# A nanobody against a DUF192 domain-containing protein

The starting design is a nanobody that rests mainly on its CDR3 loop, with help from CDR1, CDR2 and the framework. Its target is a DUF192 domain-containing protein from Roseibium aggregatum. All structures and binding outcomes here are predicted by a model, not measured.

Target sequence: MAAGGEIPLPTEDLTIATEKGPQQFTVEVAATDEQKAKGLMFRERMALNQGMLFLFQAAGERYFWMKNTPLSLDIIFIDDRGSIISIAEGTTPYSETVIPSQGAAKYVLELLAGTSRRLGIKPGDQVQSSSIK

Starting nanobody: QVQLVETGGGLVQAGGSLRLSCATSGFISNIPVSGWYRQAPGKERELVASINFLGKIRYADSVKGRFTISRDNAKNTISLEMNSLKPDDTAVYYCNIQTLLGRIVDNWGQGTQVTVSS

Modelled complex:
Amino acid sequence: MAAGGEIPLPTEDLTIATEKGPQQFTVEVAATDEQKAKGLMFRERMALNQGMLFLFQAAGERYFWMKNTPLSLDIIFIDDRGSIISIAEGTTPYSETVIPSQGAAKYVLELLAGTSRRLGIKPGDQVQSSSIK
Amino acid sequence: QVQLVETGGGLVQAGGSLRLSCATSGFISNIPVSGWYRQAPGKERELVASINFLGKIRYADSVKGRFTISRDNAKNTISLEMNSLKPDDTAVYYCNIQTLLGRIVDNWGQGTQVTVSS
């Protein structure tokens, strides 16, 4: 398929340090306003080791929702030091319920629903990638 | 697309006051949080004050008790009243609005300079 007007999102490796050891993912990076606005909307498939990392210019309270999002996701809010603040587990596809970060987030990581529980990912865990400094 | 225009910056002596205003245009009813950030030379942009869709207000510790954020939905404005200003408050102040028109979008104004002289 020709990608004349579409540019694939960049990807990077991401590691979460958990009580079960390091957990590795390959994430698409949403850095521009257009990339973040779209996010995983209309995405019907994603591998268990994949996700999306959202980058913001400053730490602040973040609000997300599942509008137009068919996949159920774990939405992980991350502070400016790379530490997980909170996790909205098993979000409802297509829901327009507002989901708060419950703290000042500079990054948001979206994984397939259930990943956090399965891998022991919890608030306080450290997230590392080239985009998280 | 939401457009944000900051006004009210300027030069003021320590101990003085300023009132910043942010005029917004476009869609305002899907704004879960709005606020003011500031950035001094060589520093990261930091939150100063925010107000969420439930009316909950947060302040940076460095400005608590001196700054007051308010929102006027009828005028589509977000204001920051700054009292007891200190030289350390010198920065460019930016209005910010998150919108939920997609998954999430930050909208920033162009910034307004606040300079506090001793």
């Amino acid at each position: 398929m020709a990608a004349g007007g579409e540019i694939p999102l960049p990807t990077e490796d991401l590691t979460i340090a958990t009580e079960k050891g390091p957990q590795q993912f390959t994430v698409e990076v949403a850095a521009t306003d257009e990339q973040k606005a779209k996010g995983l909307m209309f995405r019907e498939r994603m591998a268990l080791n994949q996700g999306m990392l959202f980058l913001f210019q400053a730490a602040g309270e973040r609000y997300f929702w599942m509008k137009n999002t068919p996949l159920s996701l774990d939405i992980i809010f991350i502070d400016d030091r790379g530490s997980i603040i909170s996790i909205a587990e098993g979000t409802t596809p297509y829901s327009e319920t507002v989901i708060p970060s419950q703290g000042a987030a500079k990054y948001v990581l979206e994984l397939l629903a259930g990943t956090s529980r399965r891998l022991g990912i919890k608030p306080g865990d450290q997230v590392q990638s080239s985009s998280i400094k | 697309q939401v457009q944000l225009v900051e006004t009210g910056g300027g030069l003021v002596q320590a101990g003085g006051s300023l009132r910043l205003s942010c005029a917004t245009s476009g869609f305002i009813s899907n704004i879960p949080v709005s606020g003011w950030y500031r950035q001094a030379p060589g520093k990261e942009r930091e939150l100063v004050a925010s107000i969420n869709f439930l009316g909950k207000i947060r302040y940076a510790d460095s400005v608590k008790g001196r700054f007051t954020i308010s929102r006027d939905n009828a005028k589509n404005t977000i204001s920051l009243e700054m009292n007891s200003l200190k030289p350390d408050d010198t920065a460019v102040y930016y209005c910010n609005i998150q919108t939920l028109l997609g998954r999430i979008v930050d909208n920033w104004g162009q910034g307004t300079q606040v300079t506090v002289s001793s």

Numbering runs sequentially along each chain, without an antibody numbering scheme. Replacements are always in the nanobody, and target residues are labelled as such.

CDR3 lies along the target's E61 to W65 loop and reaches the helix bearing target A37. Nanobody P32, V33, N52 and F53 gather around target Y63. Salt bridges join nanobody E44, R58, R103 and D106 to target K106, E61, E110 and R62, respectively. Each variant is made from the running best, initially this design, and compared with it.

Variant 1. What happens when N30T and P32G in CDR1 are combined with R58L in CDR2? Result: The combination is computed to be strongly unfavorable, and it is dropped. Originally N30 grazes target W65, P32 rests against target Y63 and R58 pairs with target E61. The variant cannot be placed reliably. Glycine may loosen the loop and leucine cannot form a salt bridge, but the effects cannot be separated.

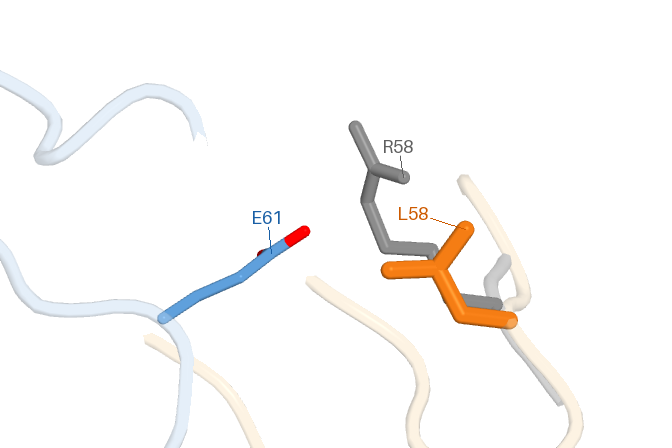
R58L is shown near target E61, with the old side chain gray, the new one orange and target residues blue. Throughout, dashed lines are the polar contacts of just the one model drawn; some don't hold up in repeat predictions, and the text doesn't count them.

Variant 2. How does Q98Y in CDR3 fare? Result: Tyrosine is computed to be highly unfavorable, so Q98 stays. Glutamine hydrogen-bonds to the backbone of target E61 and Y63 and lies against target R62. With tyrosine, no dependable binding arrangement emerges. A bulky ring probably cannot reproduce the fit of a slender amide against this backbone.

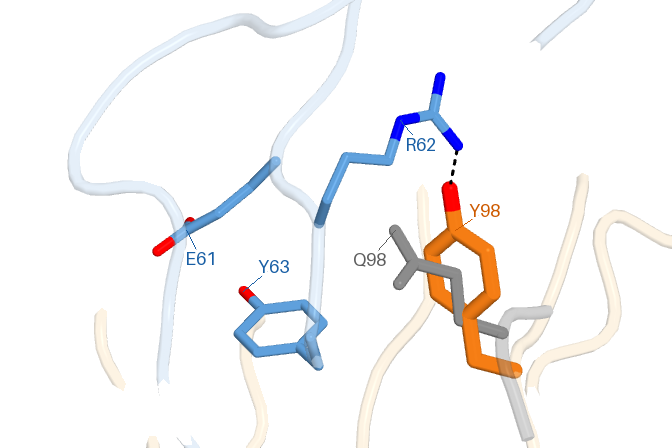
Q98Y is shown with target E61, R62 and Y63.

Variant 3. What does L100H do in CDR3? Result: This replacement is computed to be very unfavorable and is discarded. Leucine nestles against target F64 and W65, whereas the histidine variant has no trustworthy placement. The aromatic patch likely suits a nonpolar side chain better than a polar ring.

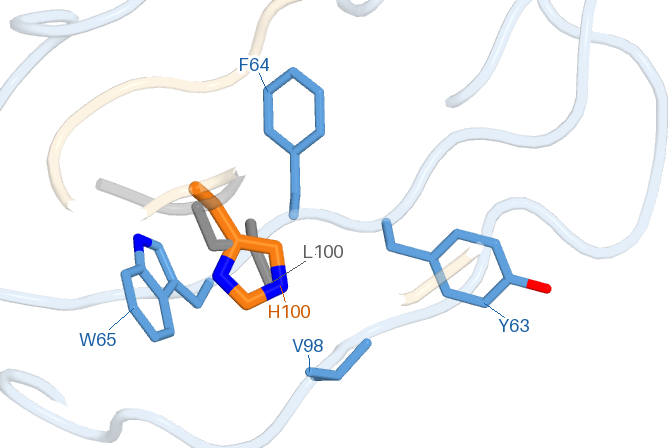
L100H is shown with target Y63, F64, W65 and V98.

Variant 4. What follows from N52R and R58M in CDR2, plus D106E in CDR3? Result: Together they are computed to be strongly unfavorable, and none is kept. The original residues provide a hydrogen bond to target Y63 and salt bridges to target E61 and R62. The modelled complex becomes too uncertain to show what survives, and no single replacement can be blamed.

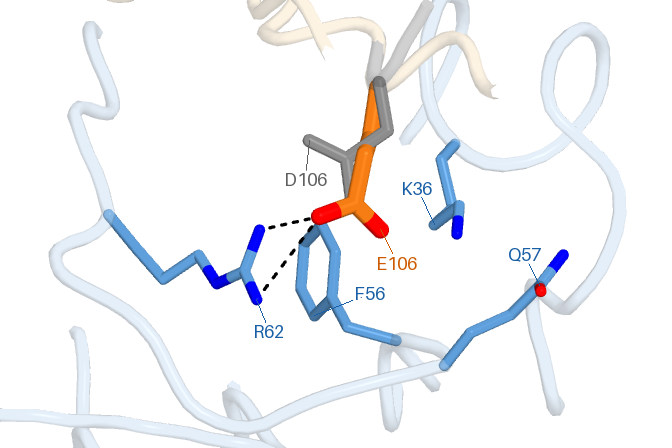
D106E is shown with target K36, F56, Q57 and R62.

Variant 5. How does the design respond to N52F in CDR2? Result: The change is computed to be markedly unfavorable, leaving the starting design as the running best. Asparagine hydrogen-bonds to target Y63, while phenylalanine yields no reliable docking. Both phenylalanine and the earlier arginine are much larger than asparagine, so crowding is a possible cause.

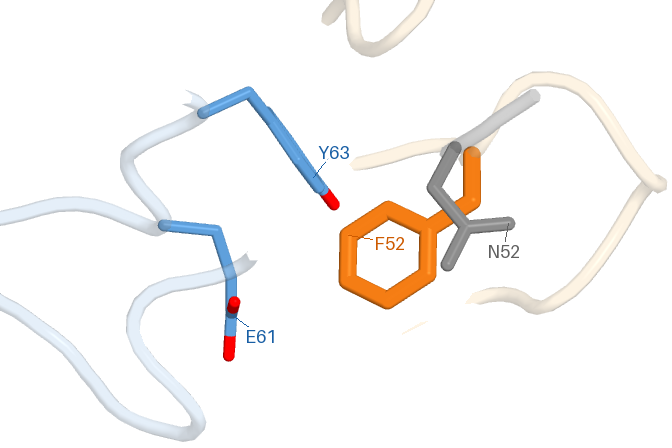
N52F is shown with target E61 and Y63.

Variant 6. What is the effect of I104T in CDR3? Result: Threonine is computed to be favorable, and this variant becomes the running best. Isoleucine touches target F54, F56 and F64, and its backbone hydrogen-bonds to that of target A37. Threonine gives up the F54 and A37 contacts but adds a hydrogen bond to the backbone of target Y63. Nanobody R103 also gains a hydrogen bond to target T69, and framework W108 meets target A58. Threonine plausibly fits because its methyl group suits the rings while its hydroxyl can satisfy nearby backbone.

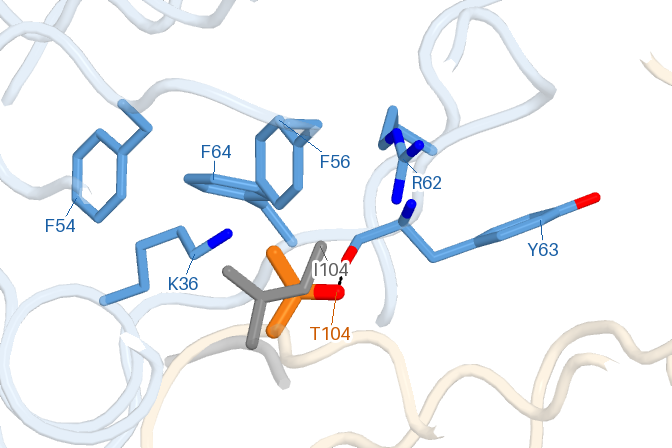
I104T is shown with target K36, F54, F56, R62, Y63 and F64.

Variant 7. How do N30R in CDR1 and D106E in CDR3 fare together? Result: The pair is computed to be unfavorable and is set aside. R30 makes fuller contact with target W65 than asparagine does, and E106 keeps the salt bridge to target R62. However, hydrogen bonds from nanobody N52 to target Y63 and from nanobody R103 to target T69 disappear. These more distant losses may outweigh the local gain.

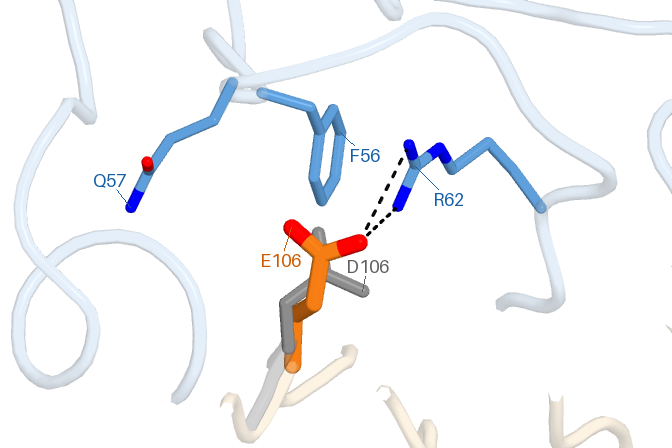
D106E is shown with target F56, Q57 and R62.

Variant 8. What comes of L100F and T104G, both in CDR3? Result: This variant is computed to be highly unfavorable, so L100 and T104 remain. In the running best, leucine touches target Y63, F64, W65 and V98, but phenylalanine finds no lasting partner. G104 bonds through its backbone to target R62 and Y63, yet loses threonine's contact with target F56 and F64. Nanobody Q98, G102 and R103 also lose hydrogen bonds, suggesting that the pair unseats the loop.

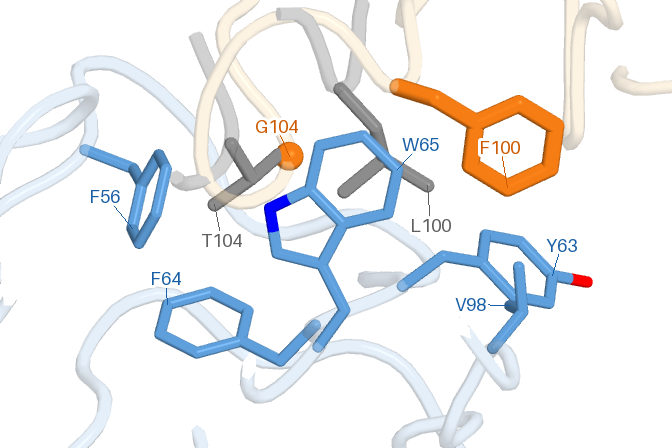
T104G and L100F are shown with target F56, Y63, F64, W65 and V98.

Variant 9. What does D106E do alone in CDR3? Result: By itself it is computed to be strongly unfavorable, and D106 stays. The salt bridge to target R62 persists, but nanobody R103 loses its hydrogen bond to target T69 and nanobody V105 leaves target D33. The longer acid may shift the loop in this setting, although the contacts do not fully explain so large a penalty.

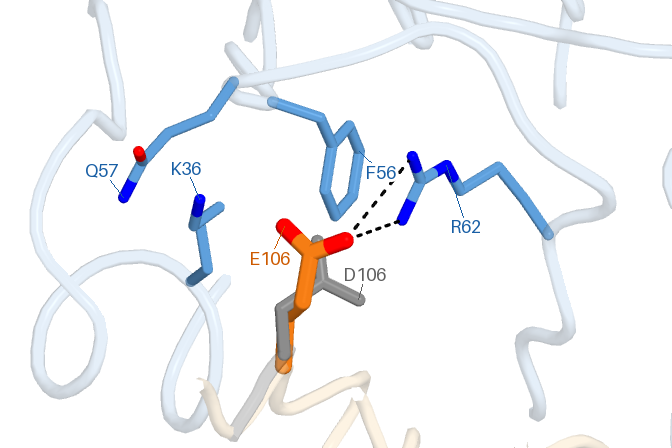
D106E is shown with target K36, F56, Q57 and R62.

Variant 10. How does pairing R58G in CDR2 with D106H in CDR3 turn out? Result: The pairing is computed to be very unfavorable and is not carried forward. In the running best, R58 only brushes target E61, while D106 forms a salt bridge with target R62. The variant's position on the target is unresolved. Losing the acid is a plausible cause, though glycine may contribute.

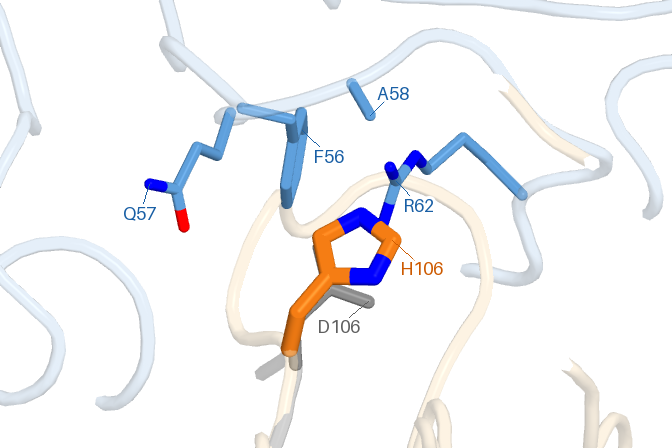
D106H is shown with target F56, Q57, A58 and R62, the variant being laid onto the earlier design's pose.

Variant 11. What happens with P32M in CDR1 alongside V105S and D106E in CDR3? Result: The trio is computed to be favorable, and all three enter the running best. M32 keeps proline's contact with target Y63 and extends to target V98. S105 gives up valine's hold on target D33 and A37, while E106 retains the bridge to target R62 and touches target F56. Nanobody Q98 gains a hydrogen bond to target R62, and nanobody R103 gains a backbone bond to target W65. Nanobody N52 and Q98 lose their bonds to target Y63, and T104 leaves target F56. Since D106E alone is costly, its effect seems to depend on its companions, but neither can be credited separately.

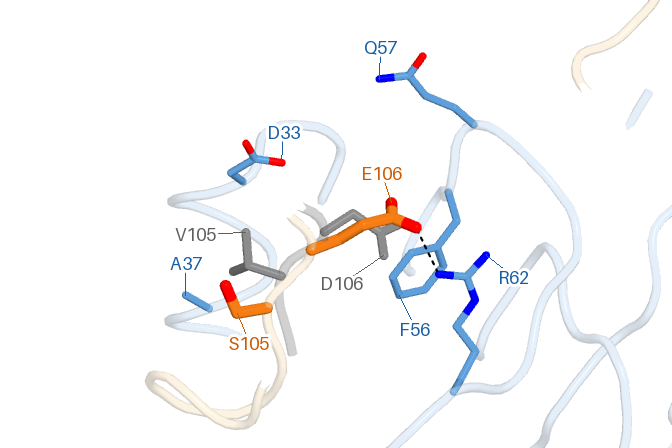
D106E and V105S are shown with target D33, A37, F56, Q57 and R62.

Variant 12. What is the effect of L101I in CDR3? Result: The replacement is computed to be roughly neutral, and the running best keeps L101. Either side chain merely skims target A37, so the different branching probably has little to act on.

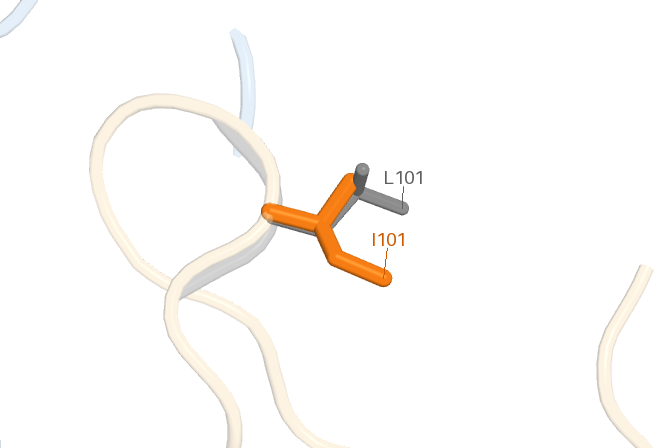
L101I is shown, with no target residue close enough to be drawn.

Variant 13. How do Q98K, R103Y and T104M fare in CDR3? Result: As a set they are computed to be strongly unfavorable, and they are discarded. K98 loses glutamine's hydrogen bonds and puts positive charge beside target R62. Y103 touches target K36 and A37 but lacks arginine's hydrogen bonds and its salt bridge to target E110. M104 spreads over target F56, R62, Y63 and F64, without threonine's bond to the Y63 backbone. Nanobody V33 and N52 gain contacts with target E61, apparently too little to offset the repulsion and lost polar bonds.

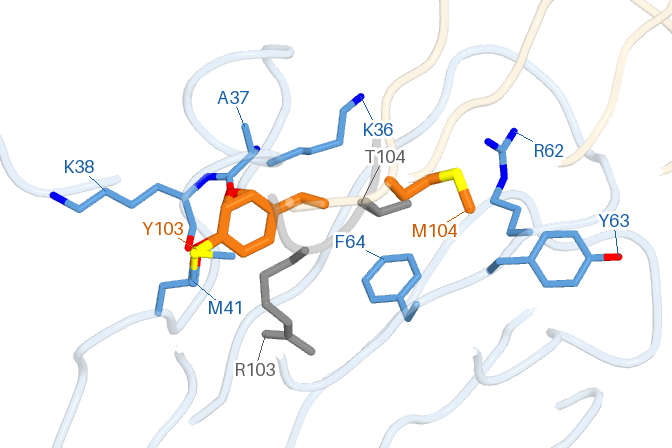
R103Y and T104M are shown with target K36, A37, M41, R62, Y63 and F64.

Variant 14. What does R103L do in CDR3? Result: Leucine is computed to be highly unfavorable, so R103 stays. Arginine lies against target A37, M41 and T69, hydrogen-bonds to the backbone of target A37 and W65, and pairs with target E110. The leucine variant cannot be docked with any certainty. This site appears to need arginine's reach and charged tip.

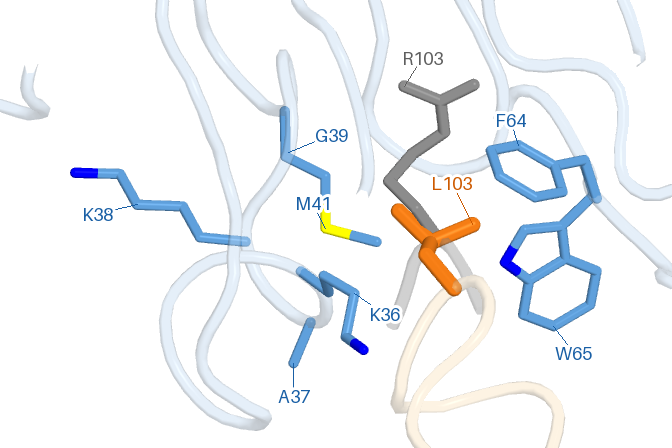
R103L is shown with target A37, M41, F64 and W65.

Variant 15. How does the design respond to R58N in CDR2? Result: The swap is computed to be about neutral, and R58 is retained. A hydrogen bond to target E61 takes the place of the salt bridge, suggesting that a polar partner suffices here without a positive charge.

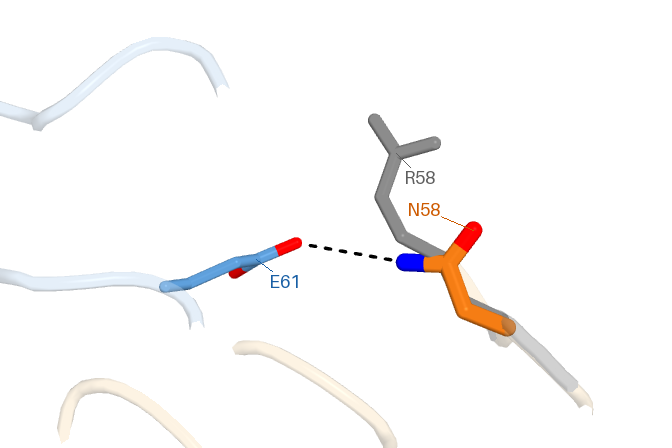
R58N is shown with target E61.

Variant 16. What follows from M32A in CDR1 with G102L and R103P in CDR3? Result: This combination is computed to be severely unfavorable and is dropped. In the running best, M32 touches target Y63 and V98, G102 bonds through its backbone to target W65, and R103 spans target A37, W65 and E110. No credible placement remains. Alanine has less reach, leucine restricts the backbone, and proline lacks both a charge and a backbone NH, so any of them could contribute.

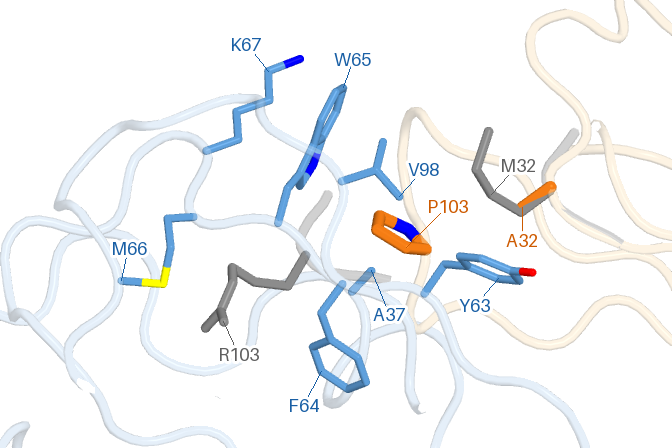
R103P and M32A are shown with target A37, Y63, F64, W65 and V98, the variant being laid onto the earlier design's pose.

Variant 17. What comes of T104G and E106D in CDR3? Result: The two are computed to be strongly unfavorable together, so T104 and E106 remain. Glycine only grazes target F56 and Y63, losing threonine's contacts with target K36 and F64 and its bond to the Y63 backbone. D106 still pairs with target R62 but no longer reaches target F56. Nanobody Q98 and R103 trade some partners for others. As in variant 8, glycine may leave the loop poorly supported, though it is never tested alone.

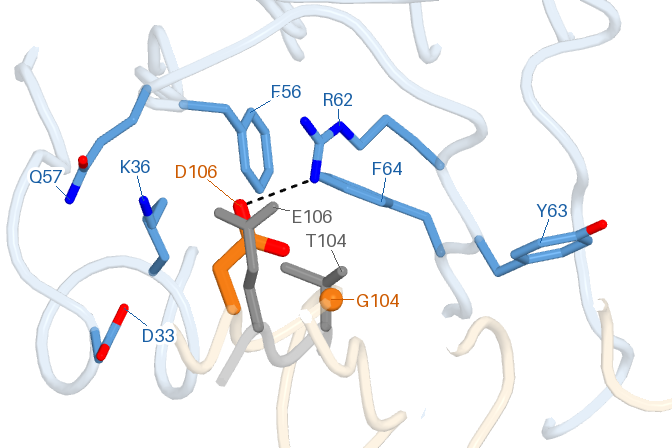
T104G and E106D are shown with target K36, F56, R62, Y63 and F64.

Variant 18. How do V33L in CDR1 and T99R in CDR3 fare? Result: The pair is computed to be favorable and becomes the running best. Valine rests against target Y63, whereas leucine lies against target E61. Neither threonine nor arginine at nanobody position 99 holds a lasting contact, and nanobody Q98 loses its hydrogen bond to target R62. These contacts do not clearly explain the gain or show which replacement provides it.

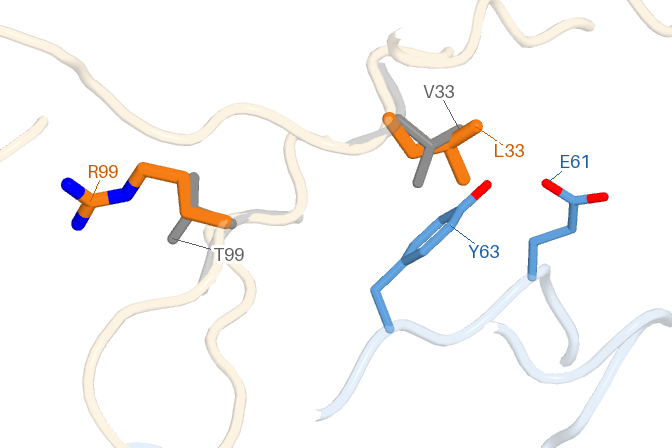
V33L and T99R are shown with target E61 and Y63.

The best design overall is variant 18, which carries P32M, V33L, T99R, I104T, V105S and D106E. It is predicted to bind far better than the starting design, and its interface is modelled with confidence.

Final nanobody: QVQLVETGGGLVQAGGSLRLSCATSGFISNIMLSGWYRQAPGKERELVASINFLGKIRYADSVKGRFTISRDNAKNTISLEMNSLKPDDTAVYYCNIQRLLGRTSENWGQGTQVTVSS

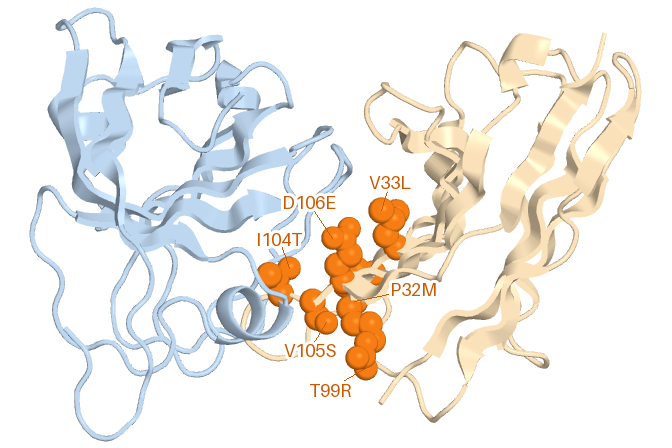
The whole final complex is shown with the target pale blue, the nanobody pale orange and the side chains that differ from the start as orange spheres.

For this target, the predictions favor a CDR3 that combines hydrogen bonds to the backbone of the target's E61 to W65 loop with nonpolar contact on its rings. In the nanobody, that means a slender amide at 98, leucine at 100, small polar threonine at 104, and arginine at 103 to reach target E110. Nanobody G102 adds a backbone bond to target W65. An acid at nanobody position 106 pairs with target R62, and its preferred length appears to depend on the rest of the design.

Around this core, nanobody M32 and F53 cover target Y63 and L33 meets target E61, while framework Y37, E44, R45 and W108 engage target Q57, A58 and K106. Nanobody position 58 tolerates asparagine, and 101 tolerates isoleucine. The predictions argue against rings at nanobody positions 52, 98 and 100, and against giving up R103. Glycine at 104 and positive charge beside target R62 also look risky, though that evidence comes only from combined replacements.